# A nanobody against a Nocardia SRPBCC protein

The target was an SRPBCC family protein from Nocardia. Its site combined β-strands with neighbouring loops, presenting hydrophobic side chains, accessible backbone and a few charges.

Target sequence: MAERSVAVRARVRDLDPDTAFARLRDFPSYAEHAEVVREISLATDADGNQVSSWSVWFRNGLLQWTERDVVDPVTRTLSFEQVTGDLARFDGAWRVSDHDGAVTVHFDAVVDLGIPSLADMLDPLAERTLRTNTTGILRGLFGLGIEFGGPAA

Starting nanobody: QVQLVESGGGSVQPGGSLRLSCVVSGYTPSVVIVGWFRQVPGKGLEWVSGILRSIDLAYYADSVKGRFTISQDNAKNTVYLQMNSLKPEDTAMYYCAARPPYTRGSSGFAYWGKGTQVTVSS

Folding the sequences together gives this model.
């Protein structure tokens, strides 16, 4: 078992869902709000898809990857898939839901460092790190008005 | 083209030490992980140790943990495997291998050295 699923759920107070989604998808701004993010840059590939290139501090070095990002503004979903980079697998989605004024940010991803025979041990580290980094990014983007919870929240 | 050349193999008594070197040449940003594998004649290939170069993260198979140490010197494009407390069951041909960055359709360790023999016997 070389893959790990990560899920983060957070309530965002006093913000409409479209504004929350706009902040969430403004990837280059993450470097201003989360120390773990060194830099994110955007480009467009030959097919017109958004491509983002990420540099993230991990231990005493950088993990780097490029992903394809697909935005569905109707569902407020940004789906992503690594197209090249340091990870063996990294794909998932950011989503904003609105249930009777309760705005919730959802992050769901699968991550795999690609480390043979130690996947069970090192993949829990990757899972914990991704969860911690994602939580830090969301706190930076939304400030004290964000509340983290379990799968239903 | 990435090329890997192992050295440092040889014969040693049980309890002895050897240090293997793996010199990585070619386009080195195309190497994310360097790993060591070993093969005893008539048996399958066994993963031993690896290092994710950009973050200096080392990892080991249970059979060698505590006895072997992987390290790197990026100025020399070299990965080392320090093997201490060697046992007869460590006797094998040792291969250095490299995993490039992920791409769609890619497979894991794509580049391999020709190997260096380690023999542990009385």
């Amino acid at each position: 078992m070389a893959e790990r699923s990560v899920a983060v759920r957070a309530r965002v107070r006093d913000l409409d869902p479209d504004t929350a989604f706009a902040r969430l998808r403004d990837f280059p701004s993450y470097a201003e709000h989360a120390e773990v993010v060194r830099e994110i840059s955007l480009a467009t590939d030959a097919d017109g898809n958004q491509v983002s290139s990420w540099s993230v501090w991990f231990r005493n070095g950088l993990l780097q990857w490029t992903e394809r990002d697909v935005v569905d503004p109707v569902t407020r979903t940004l789906s992503f898939e690594q197209v090249t980079g340091d990870l063996a697998r990294f794909d998932g989605a950011w989503r904003v839901s609105d249930h009777d004024g309760a705005v919730t940010v959802h992050f769901d991803a699968v991550v795999d460092l690609g480390i043979p025979s130690l996947a069970d041990m090192l993949d829990p580290l990757a899972e914990r790190t991704l969860r911690t980094n994602t939580t830090g990014i969301l706190r930076g983007l939304f400030g004290l008005g964000i509340e983290f919870g379990g799968p239903a929240a | 083209q990435v090329q890997l050349v192992e050295s440092g193999g040889g014969s040693v008594q049980p309890g002895g030490s050897l240090r293997l070197s793996c010199v990585v040449s070619g386009y080195t940003p195309s190497v994310v992980i360097v790993g060591w594998f070993r093969q005893v004649p008539g048996k399958g290939l066994e993963w031993v140790s690896g290092i994710l170069r950009s973050i200096d993260l080392a990892y080991y198979a249970d059979s060698v943990k505590g006895r072997f140490t992987i390290s790197q010197d990026n100025a020399k494009n070299t990965v080392y495997l320090q093997m201490n407390s060697l046992k007869p069951e460590d006797t094998a041909m040792y291969y250095c291998a490299a995993r490039p960055p992920y791409t769609r359709g890619s497979s894991g360790f794509a580049y391999w050295g020709k190997g260096t023999q380690v023999t542990v016997s009385s």

All structures and binding effects described here were predicted by computation, and none was measured. Numbering is sequential along each chain and follows no antibody scheme.

Initially, the binder's CDR2 lay against target residues Phe58 to Leu63, CDR3 ran along Gln82 to Asp86, and framework Trp47 met the loop around Pro116. Each variant was made from the best design so far, called the template, and compared with it.

## CDR3 and its neighbours

L57D, R104K and F109S were together predicted to be deleterious. Binder Leu57 had rested against target Arg59 and Phe109 against Pro116, while Arg104 lay near the like charge of target Arg68. The variant had no reliable pose, but shrinking or charging these hydrophobic side chains plausibly cost packing.

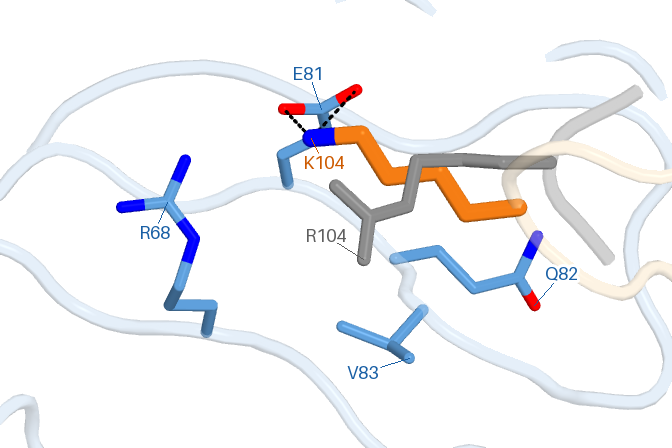
R104K near target Arg68, Glu81 and Val83, with the old side chain gray, the new one orange and target residues blue. In every panel, a dashed line is a polar contact in that particular model; the text goes by what most predictions agree on, which may be fewer bonds.

A58T, P100L, P101K and A110S were predicted to be advantageous, and this variant became the template. Binder Lys101 touched target Gly85 as the proline had, and the other mutated positions made no lasting contact before or after. Binder Arg99 gained packing against target Ala88. Removing the prolines may have let CDR3 settle differently, though no mutation was tested alone.

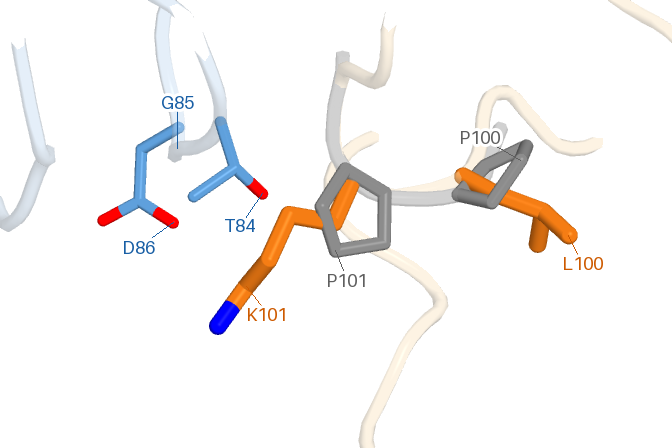
P101K and P100L beside target Thr84, Gly85 and Asp86.

The combination I33R, L57M and R99M was predicted to be severely damaging. In the template, binder Ile33 in CDR1 met target Gly114 and Ile115, and Leu57 met Arg59 and Leu125. Binder Arg99 hydrogen-bonded to the backbone of target Asp86 and Leu113, which a methionine side chain cannot do. That loss may have contributed, but the new contacts were uncertain.

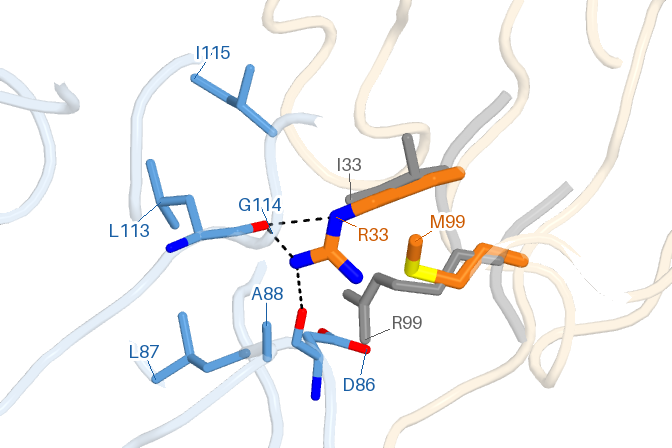
I33R and R99M with target Asp86, Ala88 and Leu113 to Ile115.

## The strands around target Leu63 and Gly85

A strongly deleterious effect was predicted for I33L, I55E, R99N and Y102R. Binder Ile55 had occupied a patch formed by target Phe58, Gly61, Leu62 and Leu63, and Tyr102 had lain over Gln82 and Val83. No dependable pose emerged. A carboxylate probably suited the nonpolar patch poorly, and asparagine lacked the reach of Arg99.

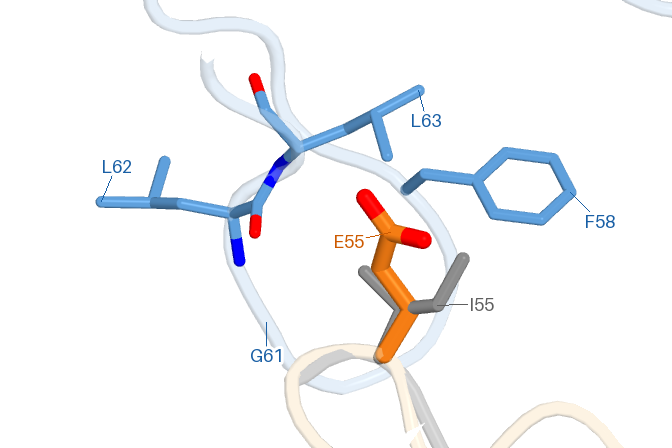
I55E laid onto the template's pose, beside target Phe58, Gly61, Leu62 and Leu63.

I55T, Y102N and R104L were predicted to be highly damaging. The variant could not be placed with confidence, despite losing the positive charge near target Arg68. Smaller polar side chains at binder positions 55 and 102 may have given up too much packing against the strands.

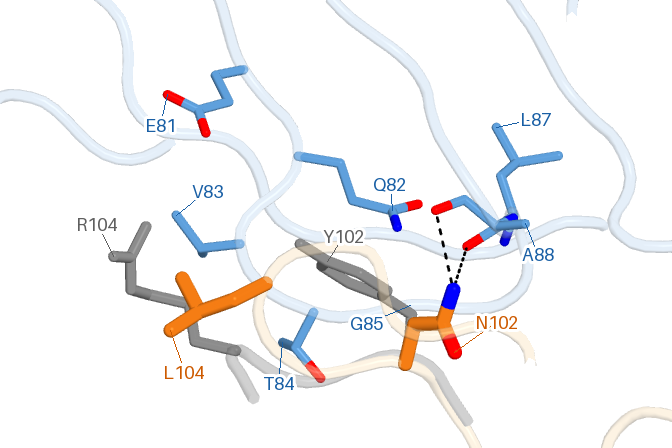
Y102N and R104L alongside target Glu81 to Gly85.

For V32I, I33V, S54N and Y102N, the predicted effect was deleterious. Binder Ile32 still touched target Asp86, whereas Val33 kept Ile115 but lost Gly114, which binder Arg99 picked up. Binder Asn54 bonded to target Asp86 in place of serine's bond to the Leu62 backbone. Binder Asn102 retained the main-chain bonds to target Thr84 and Gly85, but exchanged packing on Gln82 and Val83 for packing and a hydrogen bond at Ala88. The new contacts apparently did not repay those lost.

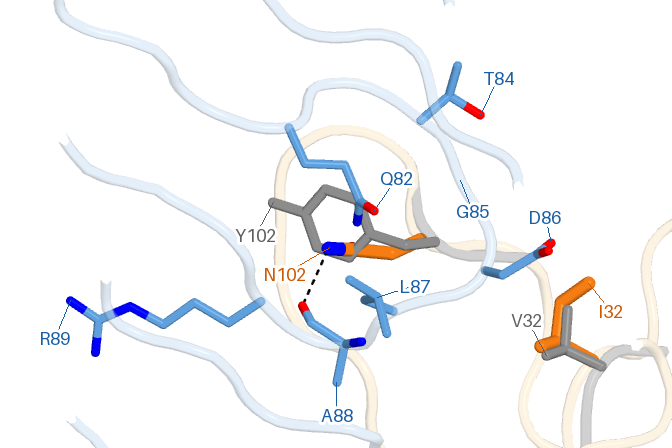
Y102N and V32I with target Gln82, Thr84, Gly85, Asp86 and Ala88.

## CDR2 and the adjoining contacts

L52K, L57I and Y59F were predicted to be severely deleterious, and gave no trustworthy pose. Binder Leu52 had grazed target Leu113, while Tyr59 lay against Leu113, Ile115 and Asp123 and hydrogen-bonded to the last. Losing that hydroxyl and placing a charge beside Leu113 were both plausible costs.

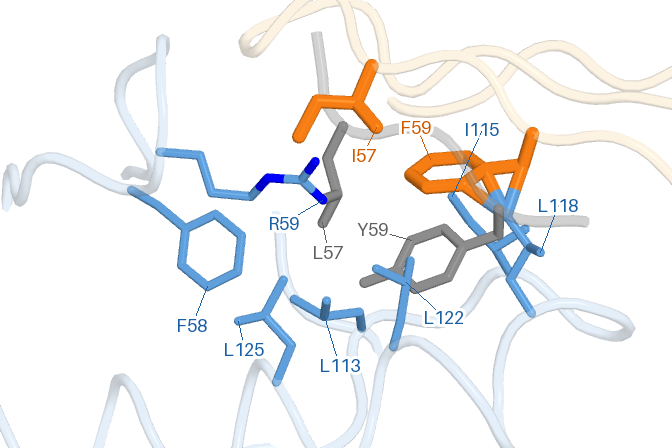
Y59F and L57I near target Arg59, Leu113, Ile115 and Leu125.

The variant carrying V32F, I55P and L57I was predicted to be very damaging. These binder positions had contacted target Asp86, the Phe58 patch, and Arg59 with Leu125, respectively. Their new contacts were unresolved, but all remained nonpolar, suggesting that shape or proline's backbone constraint mattered.

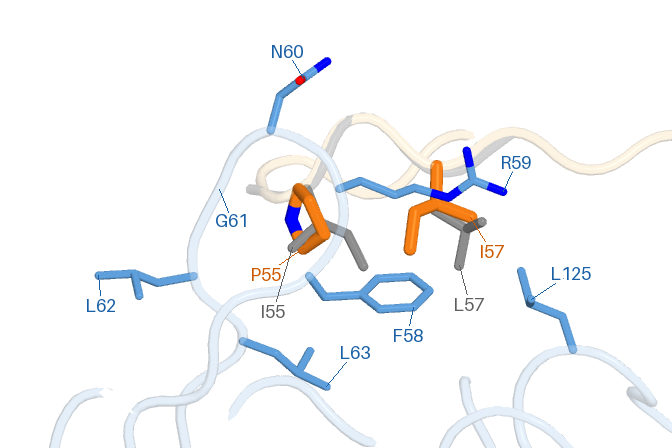
I55P and L57I laid onto the template's pose, near target Phe58, Arg59, Leu63 and Leu125.

Y59W, R99K and Y102F were predicted to be strongly deleterious. Although conservative, they removed the hydroxyl that bonded to target Asp123, the guanidinium that reached the Asp86 and Leu113 backbone, and the hydroxyl of the ring over Gln82 and Val83. Without a reliable pose, these losses could not be weighed separately.

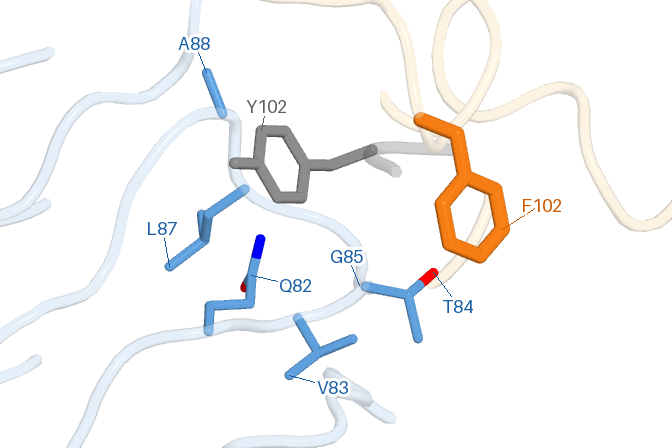
Y102F beside target Gln82 to Gly85.

A severely damaging effect was predicted for S54T, T103P and F109Y. Binder Ser54 had bonded to the target's Leu62 backbone, Thr103 had brushed Val83 and Thr84, and Phe109 had covered Pro116. The variant's placement was uncertain; added bulk or a distorted CDR3 backbone could have been responsible.

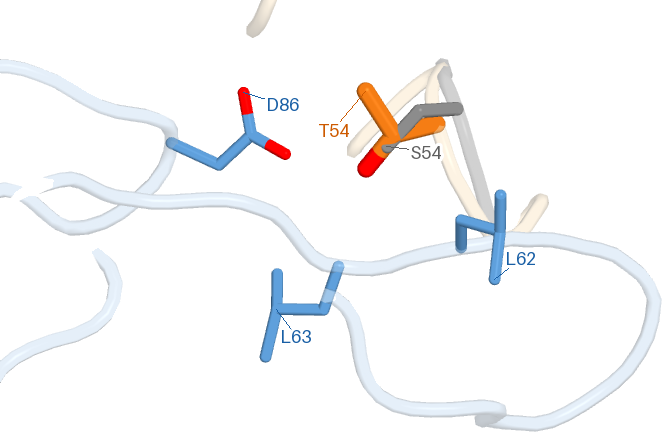
S54T laid onto the template's pose, with target Leu62, Leu63 and Asp86.

## Around target Ile115, Asp123 and Val83

L52I, L57N and Y59E were predicted to be damaging, and yielded no convincing pose. Glutamate put a negative charge where binder Tyr59 had bonded to target Asp123, probably causing repulsion. Asparagine may also have weakened the packing of position 57 against target Leu125.

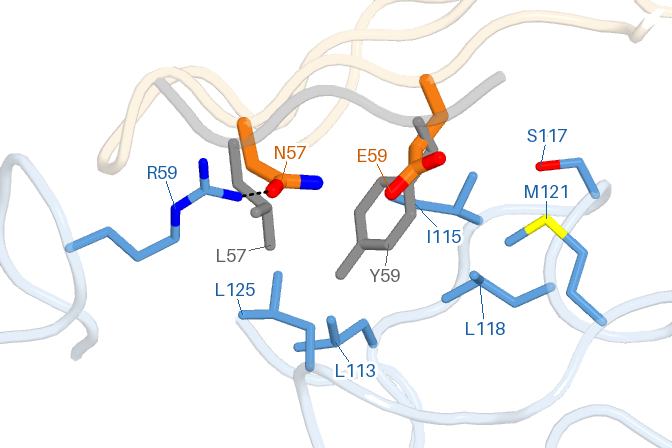
Y59E and L57N near target Arg59, Leu113, Ile115 and Leu125.

Y59R, Y102T and R104H were predicted to be beneficial and were carried forward. Binder Arg59 kept contact with target Ile115 and formed a salt bridge with Asp123. Thr102 lost the ring's packing but preserved the main-chain bonds to target Thr84 and Gly85, adding a bond to the Leu87 backbone. His104 relieved the like-charge pairing with target Arg68 and bonded to Val83, backbone to backbone. Better charge matching and hydrogen bonding seemingly outweighed the losses, which included binder Trp47's contact with target Ser117 and Leu57's with target Arg59.

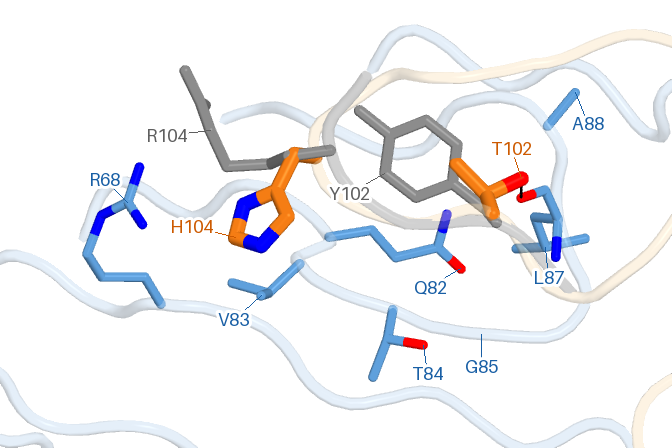
Y102T and R104H with target Arg68, Val83, Thr84, Gly85 and Leu87.

Together, L57V, R99H and T102D were predicted to be highly deleterious. In the new template, binder Leu57 met target Ile115 and Leu125, Arg99 reached Ala88 and Gly114, and Thr102 bonded to the Leu87 backbone. No firm pose was found. Valine and histidine may have been too short, and aspartate lacked threonine's hydrogen-bond-donating hydroxyl.

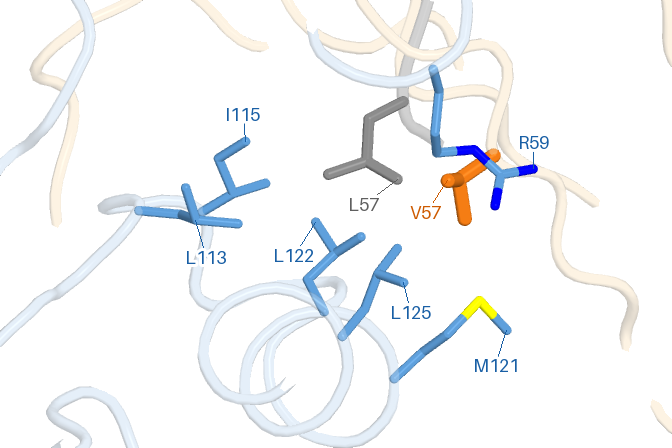
L57V near target Arg59, Ile115 and Leu125.

I55V, R59I and T103I were predicted to be deleterious. Binder Val55 still covered the Phe58 patch, adding target Leu62, and position 103 remained marginal. Binder Trp47 and Leu57 even regained target Ser117 and Arg59. Binder Ile59 touched Ile115 but could not pair with Asp123, making the lost salt bridge one possible cause.

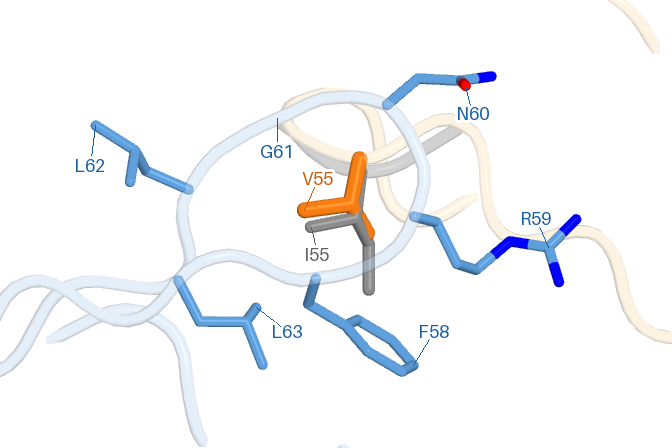
I55V against target Phe58, Gly61, Leu62 and Leu63.

An advantageous effect was predicted for L52F, R59K and T102Y, which entered the template. Where binder Leu52 had only skimmed the surface, Phe52 packed against target Leu63, Asp86, Leu113 and Ile115. Tyr102 recovered Gln82 and Val83 and kept the Gly85 bond, though not those to Thr84 and Leu87. Binder Lys59 retained Ile115 without the salt bridge, and His104 lost its bond to Val83. Added aromatic packing probably more than compensated for these polar losses.

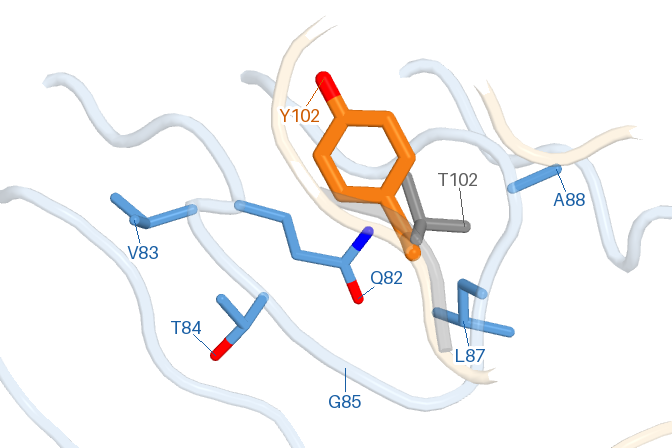
T102Y beside target Gln82 to Gly85 and Leu87.

## Binder positions 55 and 102

I55V, D56P, Y102I and F109V were predicted to be strongly damaging. Binder Ile55 had touched target Phe58 and Gly61, while Asp56 had no persistent partner. The variant could not be reliably positioned. Removing the rings over target Gln82, Val83 and Pro116 may have cost packing, and proline may have strained CDR2.

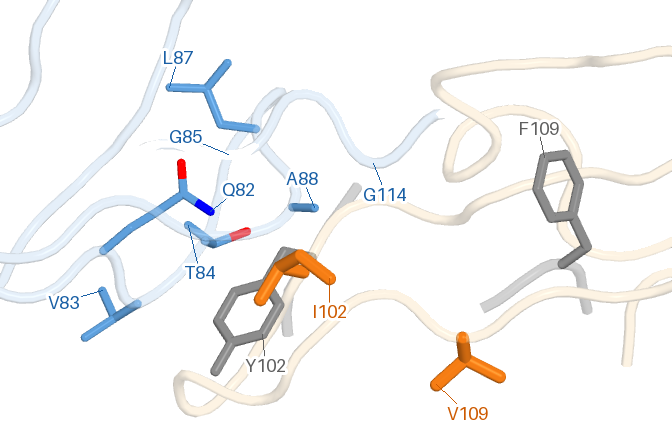
Y102I and F109V with target Gln82, Val83, Gly85 and Gly114.

I55Y, Y102F and T103Q were predicted to be severely deleterious, with no dependable pose. Tyrosine may have been too bulky for isoleucine's place against target Phe58 and Gly61. Phenylalanine could in principle have kept Tyr102's contacts, and Thr103 had hardly met the target, so the contacts did not explain any cost at those positions.

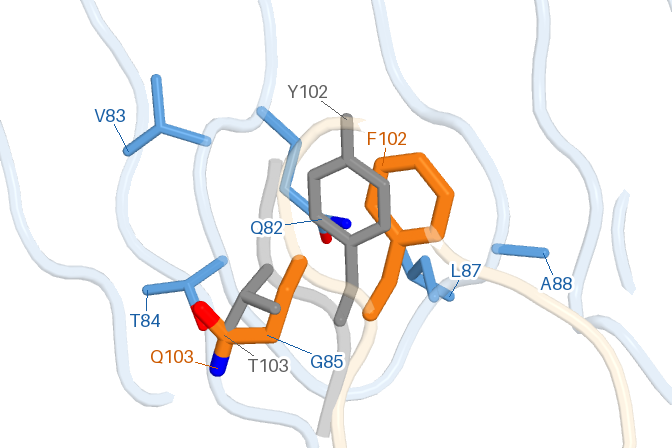
Y102F and T103Q alongside target Gln82 to Gly85.

## The interface as a whole

The best design came from the L52F, R59K and T102Y variant. Relative to the start it carried L52F, A58T, Y59K, P100L, P101K, R104H and A110S, a set predicted to be highly advantageous, although its interface was modelled with only moderate confidence.

Final nanobody: QVQLVESGGGSVQPGGSLRLSCVVSGYTPSVVIVGWFRQVPGKGLEWVSGIFRSIDLTKYADSVKGRFTISQDNAKNTVYLQMNSLKPEDTAMYYCAARLKYTHGSSGFSYWGKGTQVTVSS

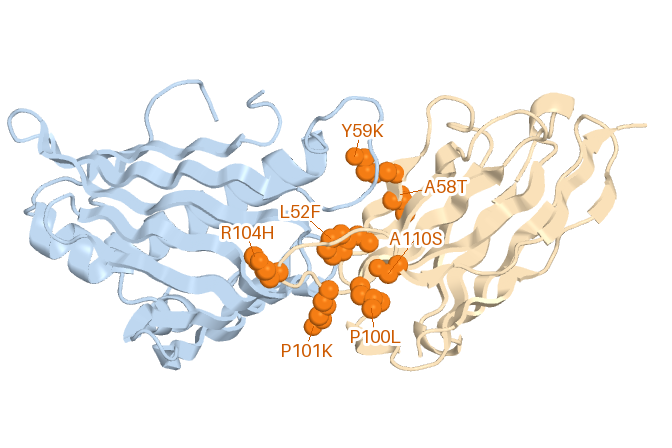
The final complex, with the target pale blue, the binder pale orange and side chains differing from the start as orange spheres.

The predictions favored hydrophobic cover for the target's Leu113 to Pro116 loop, supplied by binder Ile33, Trp47, Phe52, Leu57 and Phe109, with Ile55 on target Phe58. They also favored hydrogen bonds to the target backbone: from a small Ser54 to Leu62, from a long Arg99 to Asp86, and from the main chain of residue 102 to Gly85. Tyrosine or threonine at 102, arginine or lysine at 59, and histidine at 104 all featured in beneficial variants.

The predictions disfavored variants with acidic residues at binder positions 55, 57, 59 or 102, positive charges at 33 or 52, new prolines in CDR2 or CDR3, or any tested replacement of Ile55, Leu57, Arg99 or Phe109. Because mutations always came in groups, each of these preferences remained an inference.